# Antibody mutations against a Sphingomonas DUF6883 domain-containing protein

The target, a DUF6883 domain-containing protein from Sphingomonas: MARLSGGRLISEAKVTDYLLNPAHAVGRSKAAFFERFGFSVDRPVELLEALLAHPEANAVVDVAESAYGIKSVVQCRLDTPDGRNPCVRSVWFLETGSRLQRLVTAYPFQGG

The starting antibody Fv, numbered sequentially along each chain: VH: QVQLQQSGPELVRPGASVKMSCKASGYTSLFGGMHWVKQRPGQALEWIGMIIIYNGTATLNQKFRGKATLNVDKSSNTAYMQLSSLTSEDSAVYYCARPYGFNEYWGQGTTLTVSS VL: DIQMTQSPASLSASVGETVTITCRASENIGNLLTWYQQKQGKSPQLLVYNANKLAEGVPSRFSGSGSGTQFSLKINSLQPEDFGGYFCQHRKNSLYTFGGGTKLEVK

A model of the two together, with the target as the first chain:
């Protein structure tokens, strides 16, 4: 599979309000996962930068197209502060007419 | 331009309580945490705890449970620490510290002297 | 509780020398180790985070290494401004513990 192309954008709020927010109704299990691997809500930039780098080291494994853009899934190894580097999927959206991939979400993956 | 400004020195008697502050300026982000650190003269640094600014959740070093209480006022970008039941062992400089970006900013310290 | 054992407690060296300070964790902390510098009368300053990453503005003569339970801070070609206190700290499980510190003094 090809690598994710173009520039990448992650909002700080996506990281701090969702992916590292243990009180978020949808995201709290993701927050627990990332915290186990050394990310912490007191230092959100570490997860932001790790996710920005994730597509550079890993291939796209799924693509879905719509009228509004292209969704791409990148898998596997995420560099983590504790060095265990688990398999993660990051999901990116390229809006029609844009050259910037925007992070939608990220979650652990146990592949076969 | 990020700065943490701590409240002034305190002189208190044993058994009293004290509340000190750490005001952040140069940014307005509510994301991340504020840490508190104790250092007695000539001694090692000792982590007291941290508070997550977004939701006020505190994590304390077990040694400081019952001694320290952490709070944050998001609207004024100010963190607070209260120390209770003071003894001479509490005489120290207390720092606040904030990770921000890939850096870490420290206040100038608040000197607490507990004497009879 | 994870204990941090830092050595040596004090160290004398001359400008231009290379020194190494070590830190040992009582259990595996991965790379979750931070190094701080504290000059006398001043607040601590971040030197190295996640074992081996230099903080912004830190001169390249500083380097961190190690993982798991054993870590080192190396200072090549000491400068006059490098004398002072040095502390390691772990942050595993979002709990933070400092080592006992190393006082680096001019010989």
């Amino acid at each position: 599979m090809a690598r994710l192309s173009g520039g990448r954008l992650i909002s700080e709020a996506k990281v701090t309000d969702y992916l590292l927010n243990p009180a978020h109704a949808v995201g709290r299990s993701k927050a627990a996962f990332f915290e186990r691997f050394g990310f912490s809500v007191d230092r959100p930039v570490e997860l932001l930068e790790a996710l920005l780098a994730h597509p550079e080291a890993n291939a796209v494994v799924d693509v879905a197209e719509s009228a509004y853009g292209i969704k791409s899934v990148v898998q596997c190894r995420l560099d983590t502060p504790d060095g265990r580097n688990p398999c993660v999927r990051s999901v990116w959206f390229l809006e029609t007419g844009s050259r910037l991939q925007r992070l939608v979400t990220a979650y652990p993956f146990q592949g076969g | 331009q990020v700065q943490l400004q701590q409240s002034g020195p305190e002189l208190v008697r044993p058994g009293a309580s004290v509340k000190m502050s750490c005001k952040a300026s140069g940014y307005t982000s509510l994301f991340g945490g504020m840490h508190w650190v104790k250092q007695r003269p000539g001694q090692a640094l000792e982590w007291i705890g941290m508070i997550i600014i977004y939701n006020g959740t505190a994590t304390l070093n077990q040694k400081f449970r019952g001694k320290a209480t952490l709070n944050v006022d998001k609207s004024s970008n100010t963190a607070y620490m209260q120390l209770s039941s003071l003894t001479s062992e509490d005489s120290a400089v207390y720092y606040c510290a904030r990770p921000y970006g890939f850096n870490e900013y420290w206040g100038q310290g608040t000197t607490l002297t507990v004497s009879s | 509780d994870i204990q941090m054992t830092q050595s040596p407690a004090s160290l004398s060296a001359s400008v231009g020398e290379t020194v190494t300070i070590t830190c040992r964790a009582s259990e595996n902390i991965g790379n979750l180790l931070t190094w701080y510098q504290q000059k006398q009368g001043k607040s601590p300053q971040l030197l190295v985070y996640n074992a081996n990453k230099l903080a912004e503005g830190v001169p390249s003569r500083f380097s961190g290494s190690g993982s798991g339970t054993q870590f080192s801070l190396k200072i090549n070609s000491l400068q006059p401004e490098d004398f002072g206190g040095y502390f390691c700290q772990h942050r595993k499980n979002s709990l933070y513990t400092f080592g006992g510190g190393t006082k680096l003094e001019v010989k």

Every structure here, and every verdict on whether binding rises, falls or holds, is computed rather than measured.

## The antibody's CDR1 and CDR2 loops

Step 1. Is light N31K/L32G harmful or helpful to the complex?

Prediction: Harmful, so the starting design remains the incumbent, our best so far. In CDR-L1, light L32 rests against target G38, P81 and D82, while light N31 only grazes target P81, D82 and G83. The variant cannot be placed reliably, so its contacts are unknown. Glycine removes the leucine's whole side chain, which plausibly costs packing, but this step cannot divide the blame between the mutations.

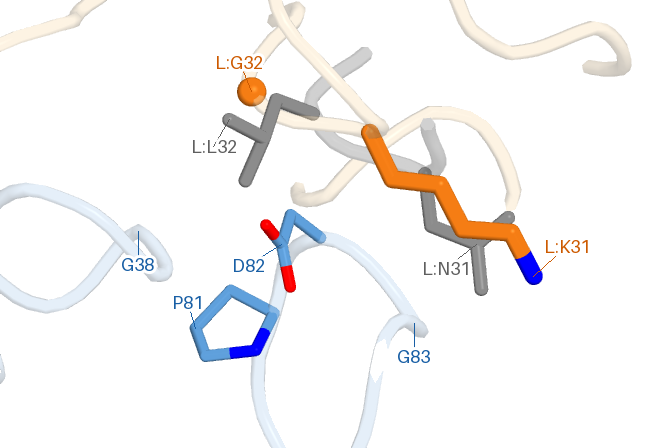
Light N31K/L32G beside target G38, P81, D82 and G83, with old side chains in gray, new ones in orange and target residues in blue. In every panel, a dashed line is a polar contact in that particular model; the description keeps to bonds found in a majority of the models.

Step 2. Is there any binding benefit from heavy G32P?

Prediction: None. It is a large liability. Heavy G32, in CDR-H1, lies just within reach of target V41, D42 and P44, and with proline there no trustworthy complex emerges. Glycine allows backbone shapes that proline's ring forbids, so this residue may matter more for shaping the loop than for what it touches.

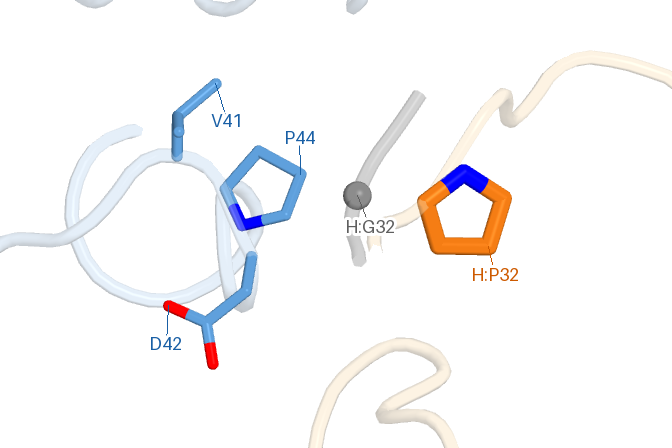
Heavy G32P laid onto the earlier design's pose, near target V41, D42 and P44.

Step 3. How is the thermodynamic favorability of binding affected by heavy Y54R/light N50F?

Prediction: It is about the same, and the incumbent stays. In CDR-H2, heavy Y54 skims target D17 and N21, whereas the arginine lies against target A13. In CDR-L2, light N50 hydrogen-bonds to target E46 and touches P81. Phenylalanine cannot make that bond, but packs against target G38, E46 and P81. The antibody also shifts, bringing heavy F31 onto target V15, P44 and V45. The added packing may offset the lost bond.

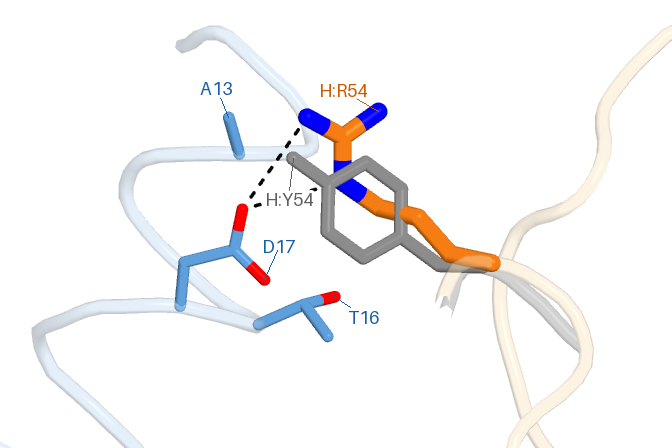
Heavy Y54R near target A13, T16 and D17, with the old binder laid onto the new pose.

Step 4. Can you tell me whether heavy F31W compromises binding?

Prediction: No, binding is expected to stay about level, and the mutation is not kept. Heavy F31, in CDR-H1, sits on the helical target residues E12 and T16. Tryptophan keeps both contacts, reaches target A13 and hydrogen-bonds to E12. There seems to be room for a larger ring, but the contacts do not explain why the additions earn nothing.

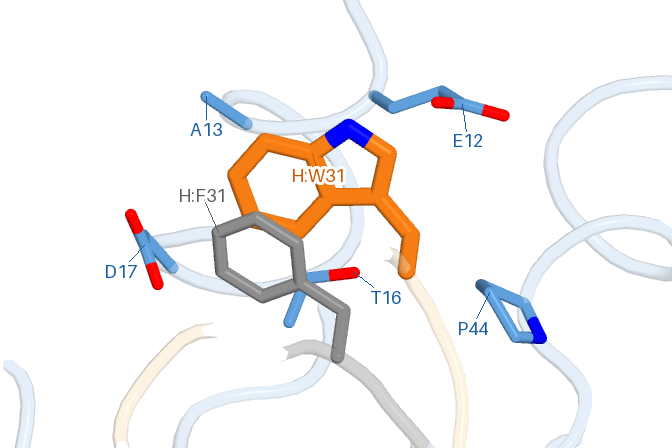
Heavy F31W among target E12, A13, T16, D17 and P44.

Step 5. Does heavy I52Y help the complex or harm it?

Prediction: It harms it greatly. Heavy I52, in CDR-H2, fits against V41 and D42 in a target loop. The tyrosine variant finds no convincing position on the target. A long, rigid ring may simply not fit where the compact, branched isoleucine does.

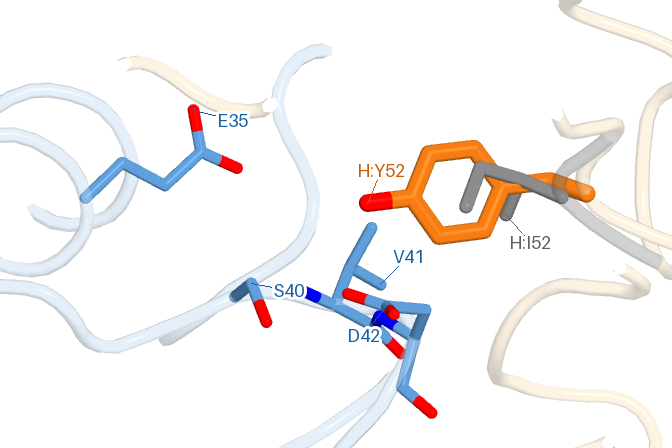
Heavy I52Y laid onto the earlier design's pose, beside target E35, S40, V41 and D42.

## CDR-L3 and the target's stretch from E35 to E46

Step 6. Does binding gain anything from light R91Y?

Prediction: No, a large loss is expected. Light R91, in CDR-L3, forms a salt bridge with target E46 and a hydrogen bond to the backbone of target G38. It also lies against target R43, despite their like charges. The variant's placement is too uncertain to read, but a neutral tyrosine cannot supply the salt bridge, which is a likely part of the cost.

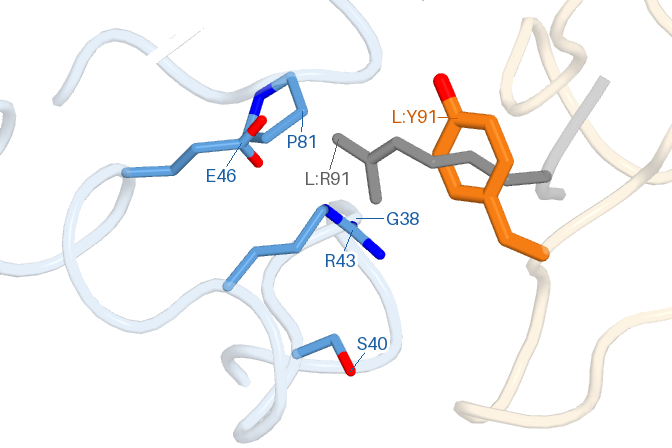
Light R91Y with target G38, S40, R43, E46 and P81.

Step 7. What happens to the favorability of binding with light R91N/S94K?

Prediction: It goes down sharply. Both mutations are in CDR-L3, where light S94 only brushes target S40, and the variant yields no dependable complex. Asparagine is uncharged and probably too short to link target G38 and E46 as arginine does. That casts suspicion on light R91N, although the pair alone cannot settle the matter.

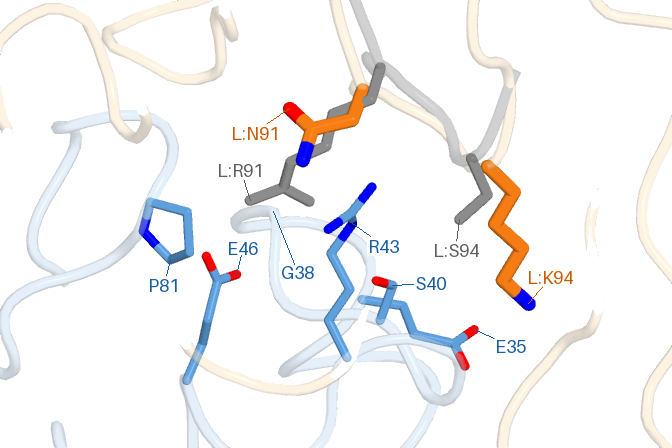
Light R91N/S94K laid onto the earlier design's pose, with target E35, G38, S40, R43, E46 and P81.

Step 8. Would you say heavy G33E/light N31E compromises binding?

Prediction: Yes, modelled binding is severely compromised. Heavy G33, in CDR-H1, lightly touches target V41 and D42, and light N31 is near target D82. Each mutation therefore puts a negative charge close to a target aspartate. Repulsion at either site, or crowding where glycine stood, could be responsible. With no reliable structure for the variant, we cannot say which.

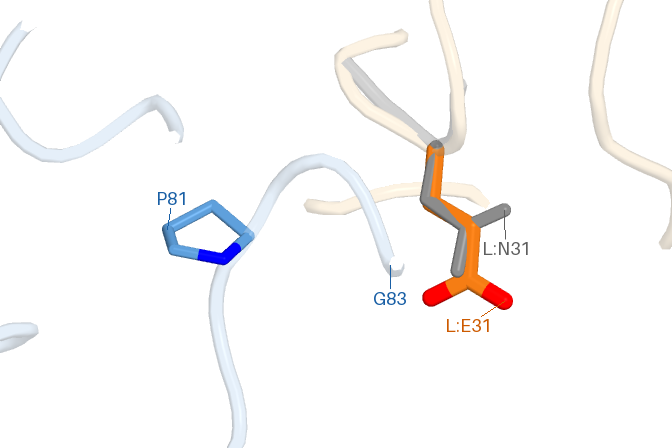
Light N31E laid onto the earlier design's pose, near target P81 and G83.

Step 9. Is light S94K on its own harmful or helpful?

Prediction: Helpful, and this variant becomes the incumbent. Where serine hardly reaches target S40, the longer, positive lysine forms a salt bridge with target E35, the probable source of the gain. Now think back to step 7. Since light S94K helps by itself, that loss points to light R91N.

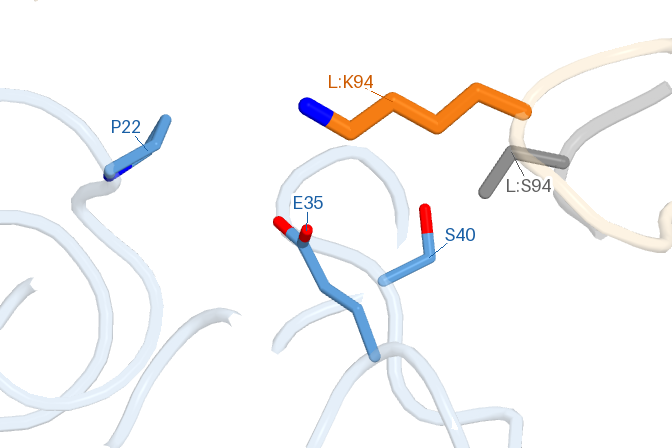
Light S94K with target P22, E35 and S40.

## CDR-L1 and the target's loop from P81 to R84

Step 10. Is any binding benefit to be had from light G30Y?

Prediction: Yes, a large predicted benefit, and the mutation joins light S94K in the incumbent. Glycine at this CDR-L1 position makes only glancing contact with target D82. Tyrosine lies against both target D82 and R84. An aromatic ring offers a broad surface that suits an arginine's flat end, and here it probably engages a patch that glycine leaves unused.

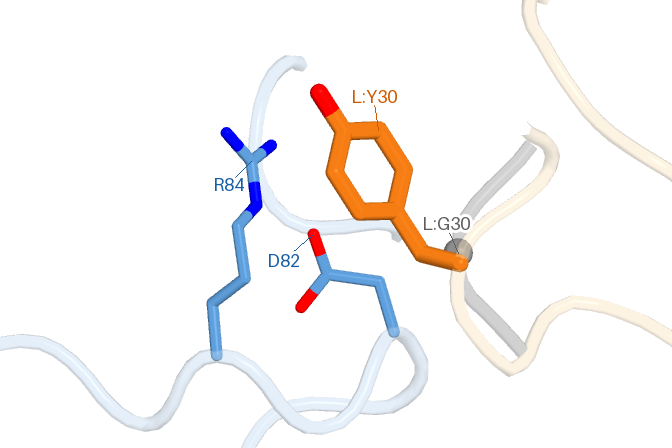
Light G30Y beside target D82 and R84.

Step 11. How does light Y30P affect the favorability of binding?

Prediction: It falls steeply. Proline still touches target D82 but gives up R84. Next door, light N31 loses a backbone-to-backbone hydrogen bond that it makes with target D82 in the incumbent. Heavy F31 picks up contacts with target V15, P44 and V45, without rescuing the design. Proline likely costs both the aromatic surface and the loop shape that aligns the backbones.

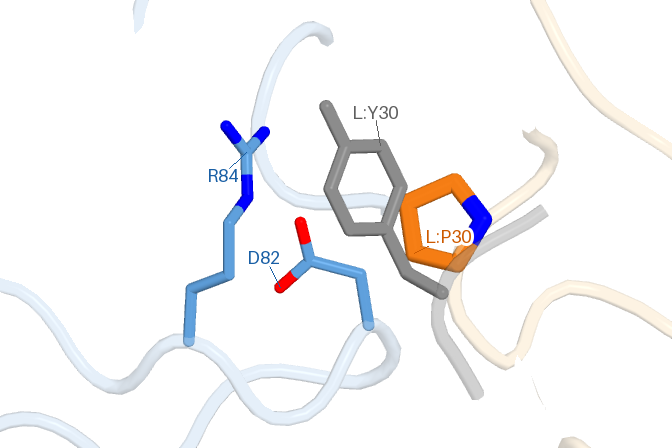
Light Y30P beside target D82 and R84.

Step 12. Does light L32Q compromise binding?

Prediction: Yes, it is expected to weaken it. Leucine covers target G38, P81 and D82, while glutamine retains only D82. Other contacts go too: the salt bridge from heavy E104 to target R43, the hydrogen bond from light N50 to target E46, and the one from light R91 to the backbone of target G38. A nonpolar side chain here may help seat the wider interface, which would also fit the glycine variant in step 1.

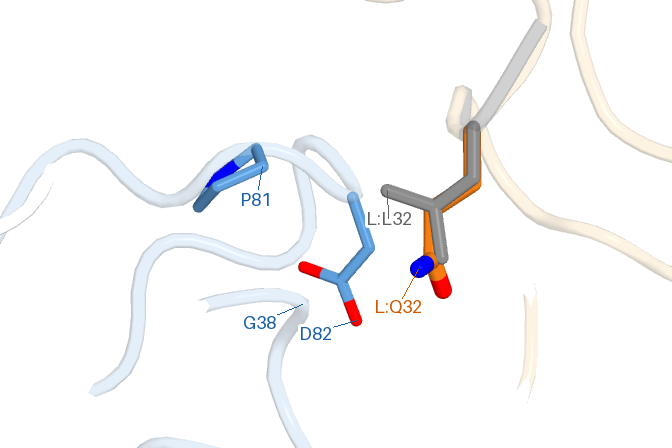
Light L32Q with target G38, P81 and D82.

Step 13. Is light Y30D good or bad for the complex?

Prediction: Very bad. Aspartate stays against target D82, putting two negative charges close together, and loses the tyrosine's contact with target R84. In CDR-H3, heavy F102 also comes away from target V45. You might expect a salt bridge to target R84, but none appears. Like proline, aspartate lacks the aromatic ring, and repulsion probably adds to that cost.

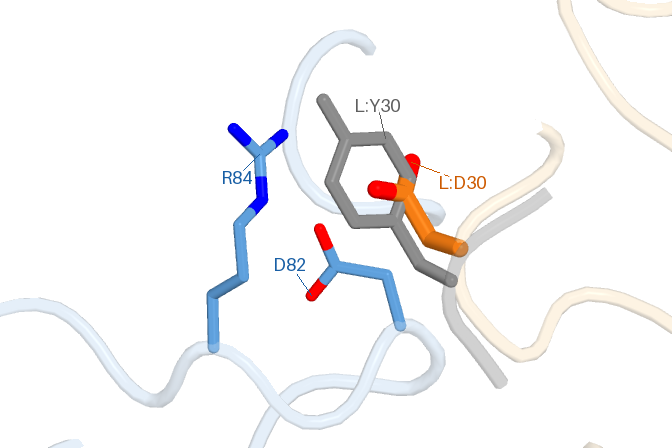
Light Y30D beside target D82 and R84.

## The center of the interface and its flanks

Step 14. Does light R91W bring any binding benefit?

Prediction: None. It is a liability. Tryptophan spreads over target G38, F39, S40 and R43, but makes neither the salt bridge to target E46 nor the hydrogen bond to the G38 backbone. Broader packing, even with the like-charge pairing removed, apparently cannot replace those polar contacts.

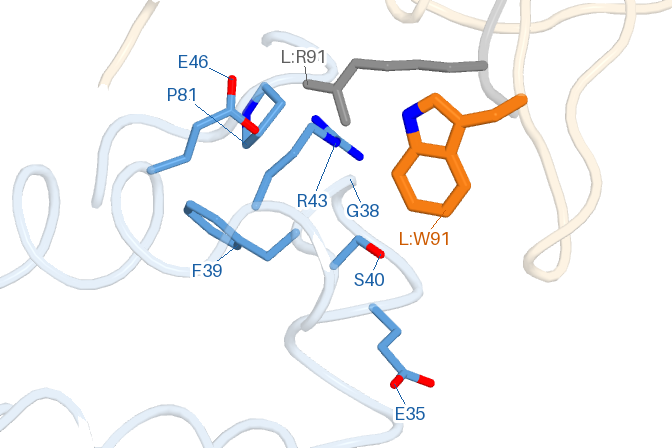
Light R91W among target E35, G38, F39, S40, R43, E46 and P81.

Step 15. Which way does the favorability of binding move with heavy Y54S/light N31K?

Prediction: It goes up, and both mutations enter the incumbent. Heavy Y54, which by now hydrogen-bonds to target D17, gives way to a serine that just skims target T16. Light K31 keeps the asparagine's packing and backbone hydrogen bond with target D82. These contacts do not explain the gain. A positive charge may suit the neighborhood of target D82, or a smaller residue may ease the fit of CDR-H2, but neither mutation is tested alone. The result does make light L32G the likelier culprit in step 1.

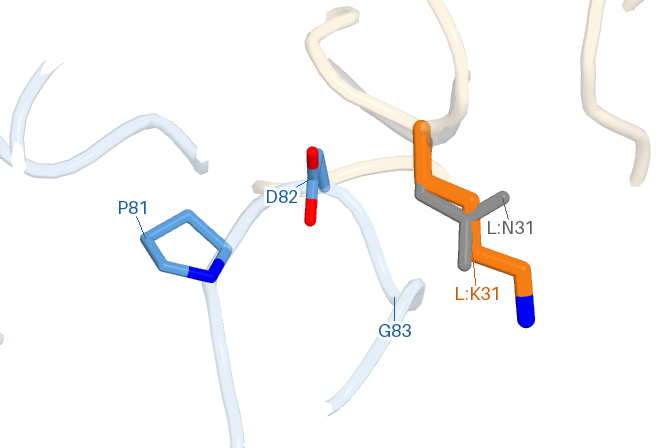
Light N31K with target P81, D82 and G83.

Step 16. Can you tell me whether light R91Y compromises binding in this incumbent?

Prediction: Yes, computed binding is badly compromised, and arginine stays. The tyrosine holds no consistent contact with the target, so the links from this position to target G38, R43 and E46 all go. As the outcome matches step 6, the gains elsewhere do not seem to make the arginine dispensable.

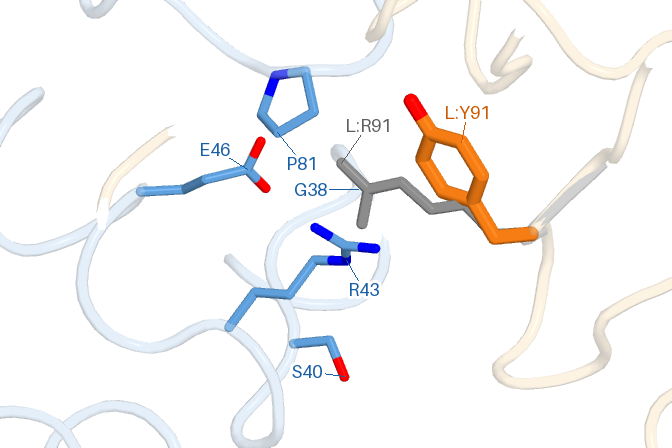
Light R91Y with target G38, S40, R43, E46 and P81.

## The interface as a whole

The best design carries heavy Y54S and light G30Y/N31K/S94K. It is predicted to bind far better than the starting antibody, and its interface is modelled with confidence.

Its sequence: VH: QVQLQQSGPELVRPGASVKMSCKASGYTSLFGGMHWVKQRPGQALEWIGMIIISNGTATLNQKFRGKATLNVDKSSNTAYMQLSSLTSEDSAVYYCARPYGFNEYWGQGTTLTVSS VL: DIQMTQSPASLSASVGETVTITCRASENIYKLLTWYQQKQGKSPQLLVYNANKLAEGVPSRFSGSGSGTQFSLKINSLQPEDFGGYFCQHRKNKLYTFGGGTKLEVK

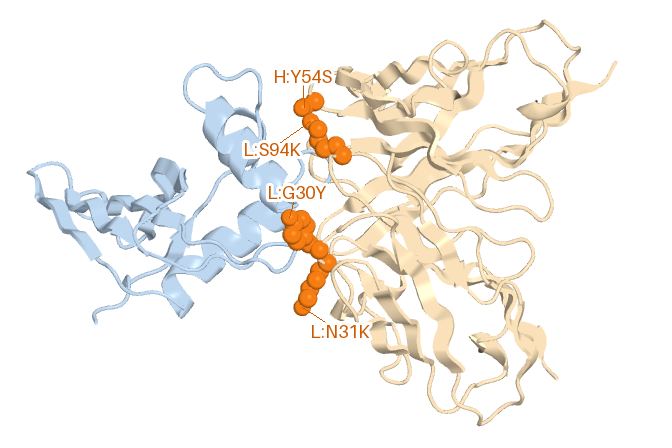
The whole final complex, with the target in pale blue, the binder in pale orange and the side chains that differ from the start as orange spheres.

So what does this target want from a binder? At the center, the predictions favor arginine at light 91, linking target E46 and the backbone of G38. Around it, light N50 hydrogen-bonds to target E46, heavy E104 pairs with target R43, and heavy P99 and F102 add packing. Target D42 takes hydrogen bonds from heavy H35, light Y96 and the backbone of heavy G33. None of these supporting residues is mutated alone, so their importance is inferred from the structure.

On the flanks, the predictions favor tyrosine at light 30, which in the final model both packs against target R84 and hydrogen-bonds to it. They also favor a nonpolar leucine at light 32 and a lysine at light 94 that reaches target E35. Serine at heavy 54 and lysine at light 31 are supported only as a pair, while heavy 31 accepts either phenylalanine or tryptophan.

The predictions argue against trading light R91 for a neutral side chain, putting proline or aspartate at light 30, or putting glutamine at light 32. They also caution against new negative charges beside target D82 and, less certainly, D42. Next to target V41 and D42, they favor keeping glycine at heavy 32 and a compact isoleucine at heavy 52, and avoiding the stiffness of proline at the first and the bulk of tyrosine at the second.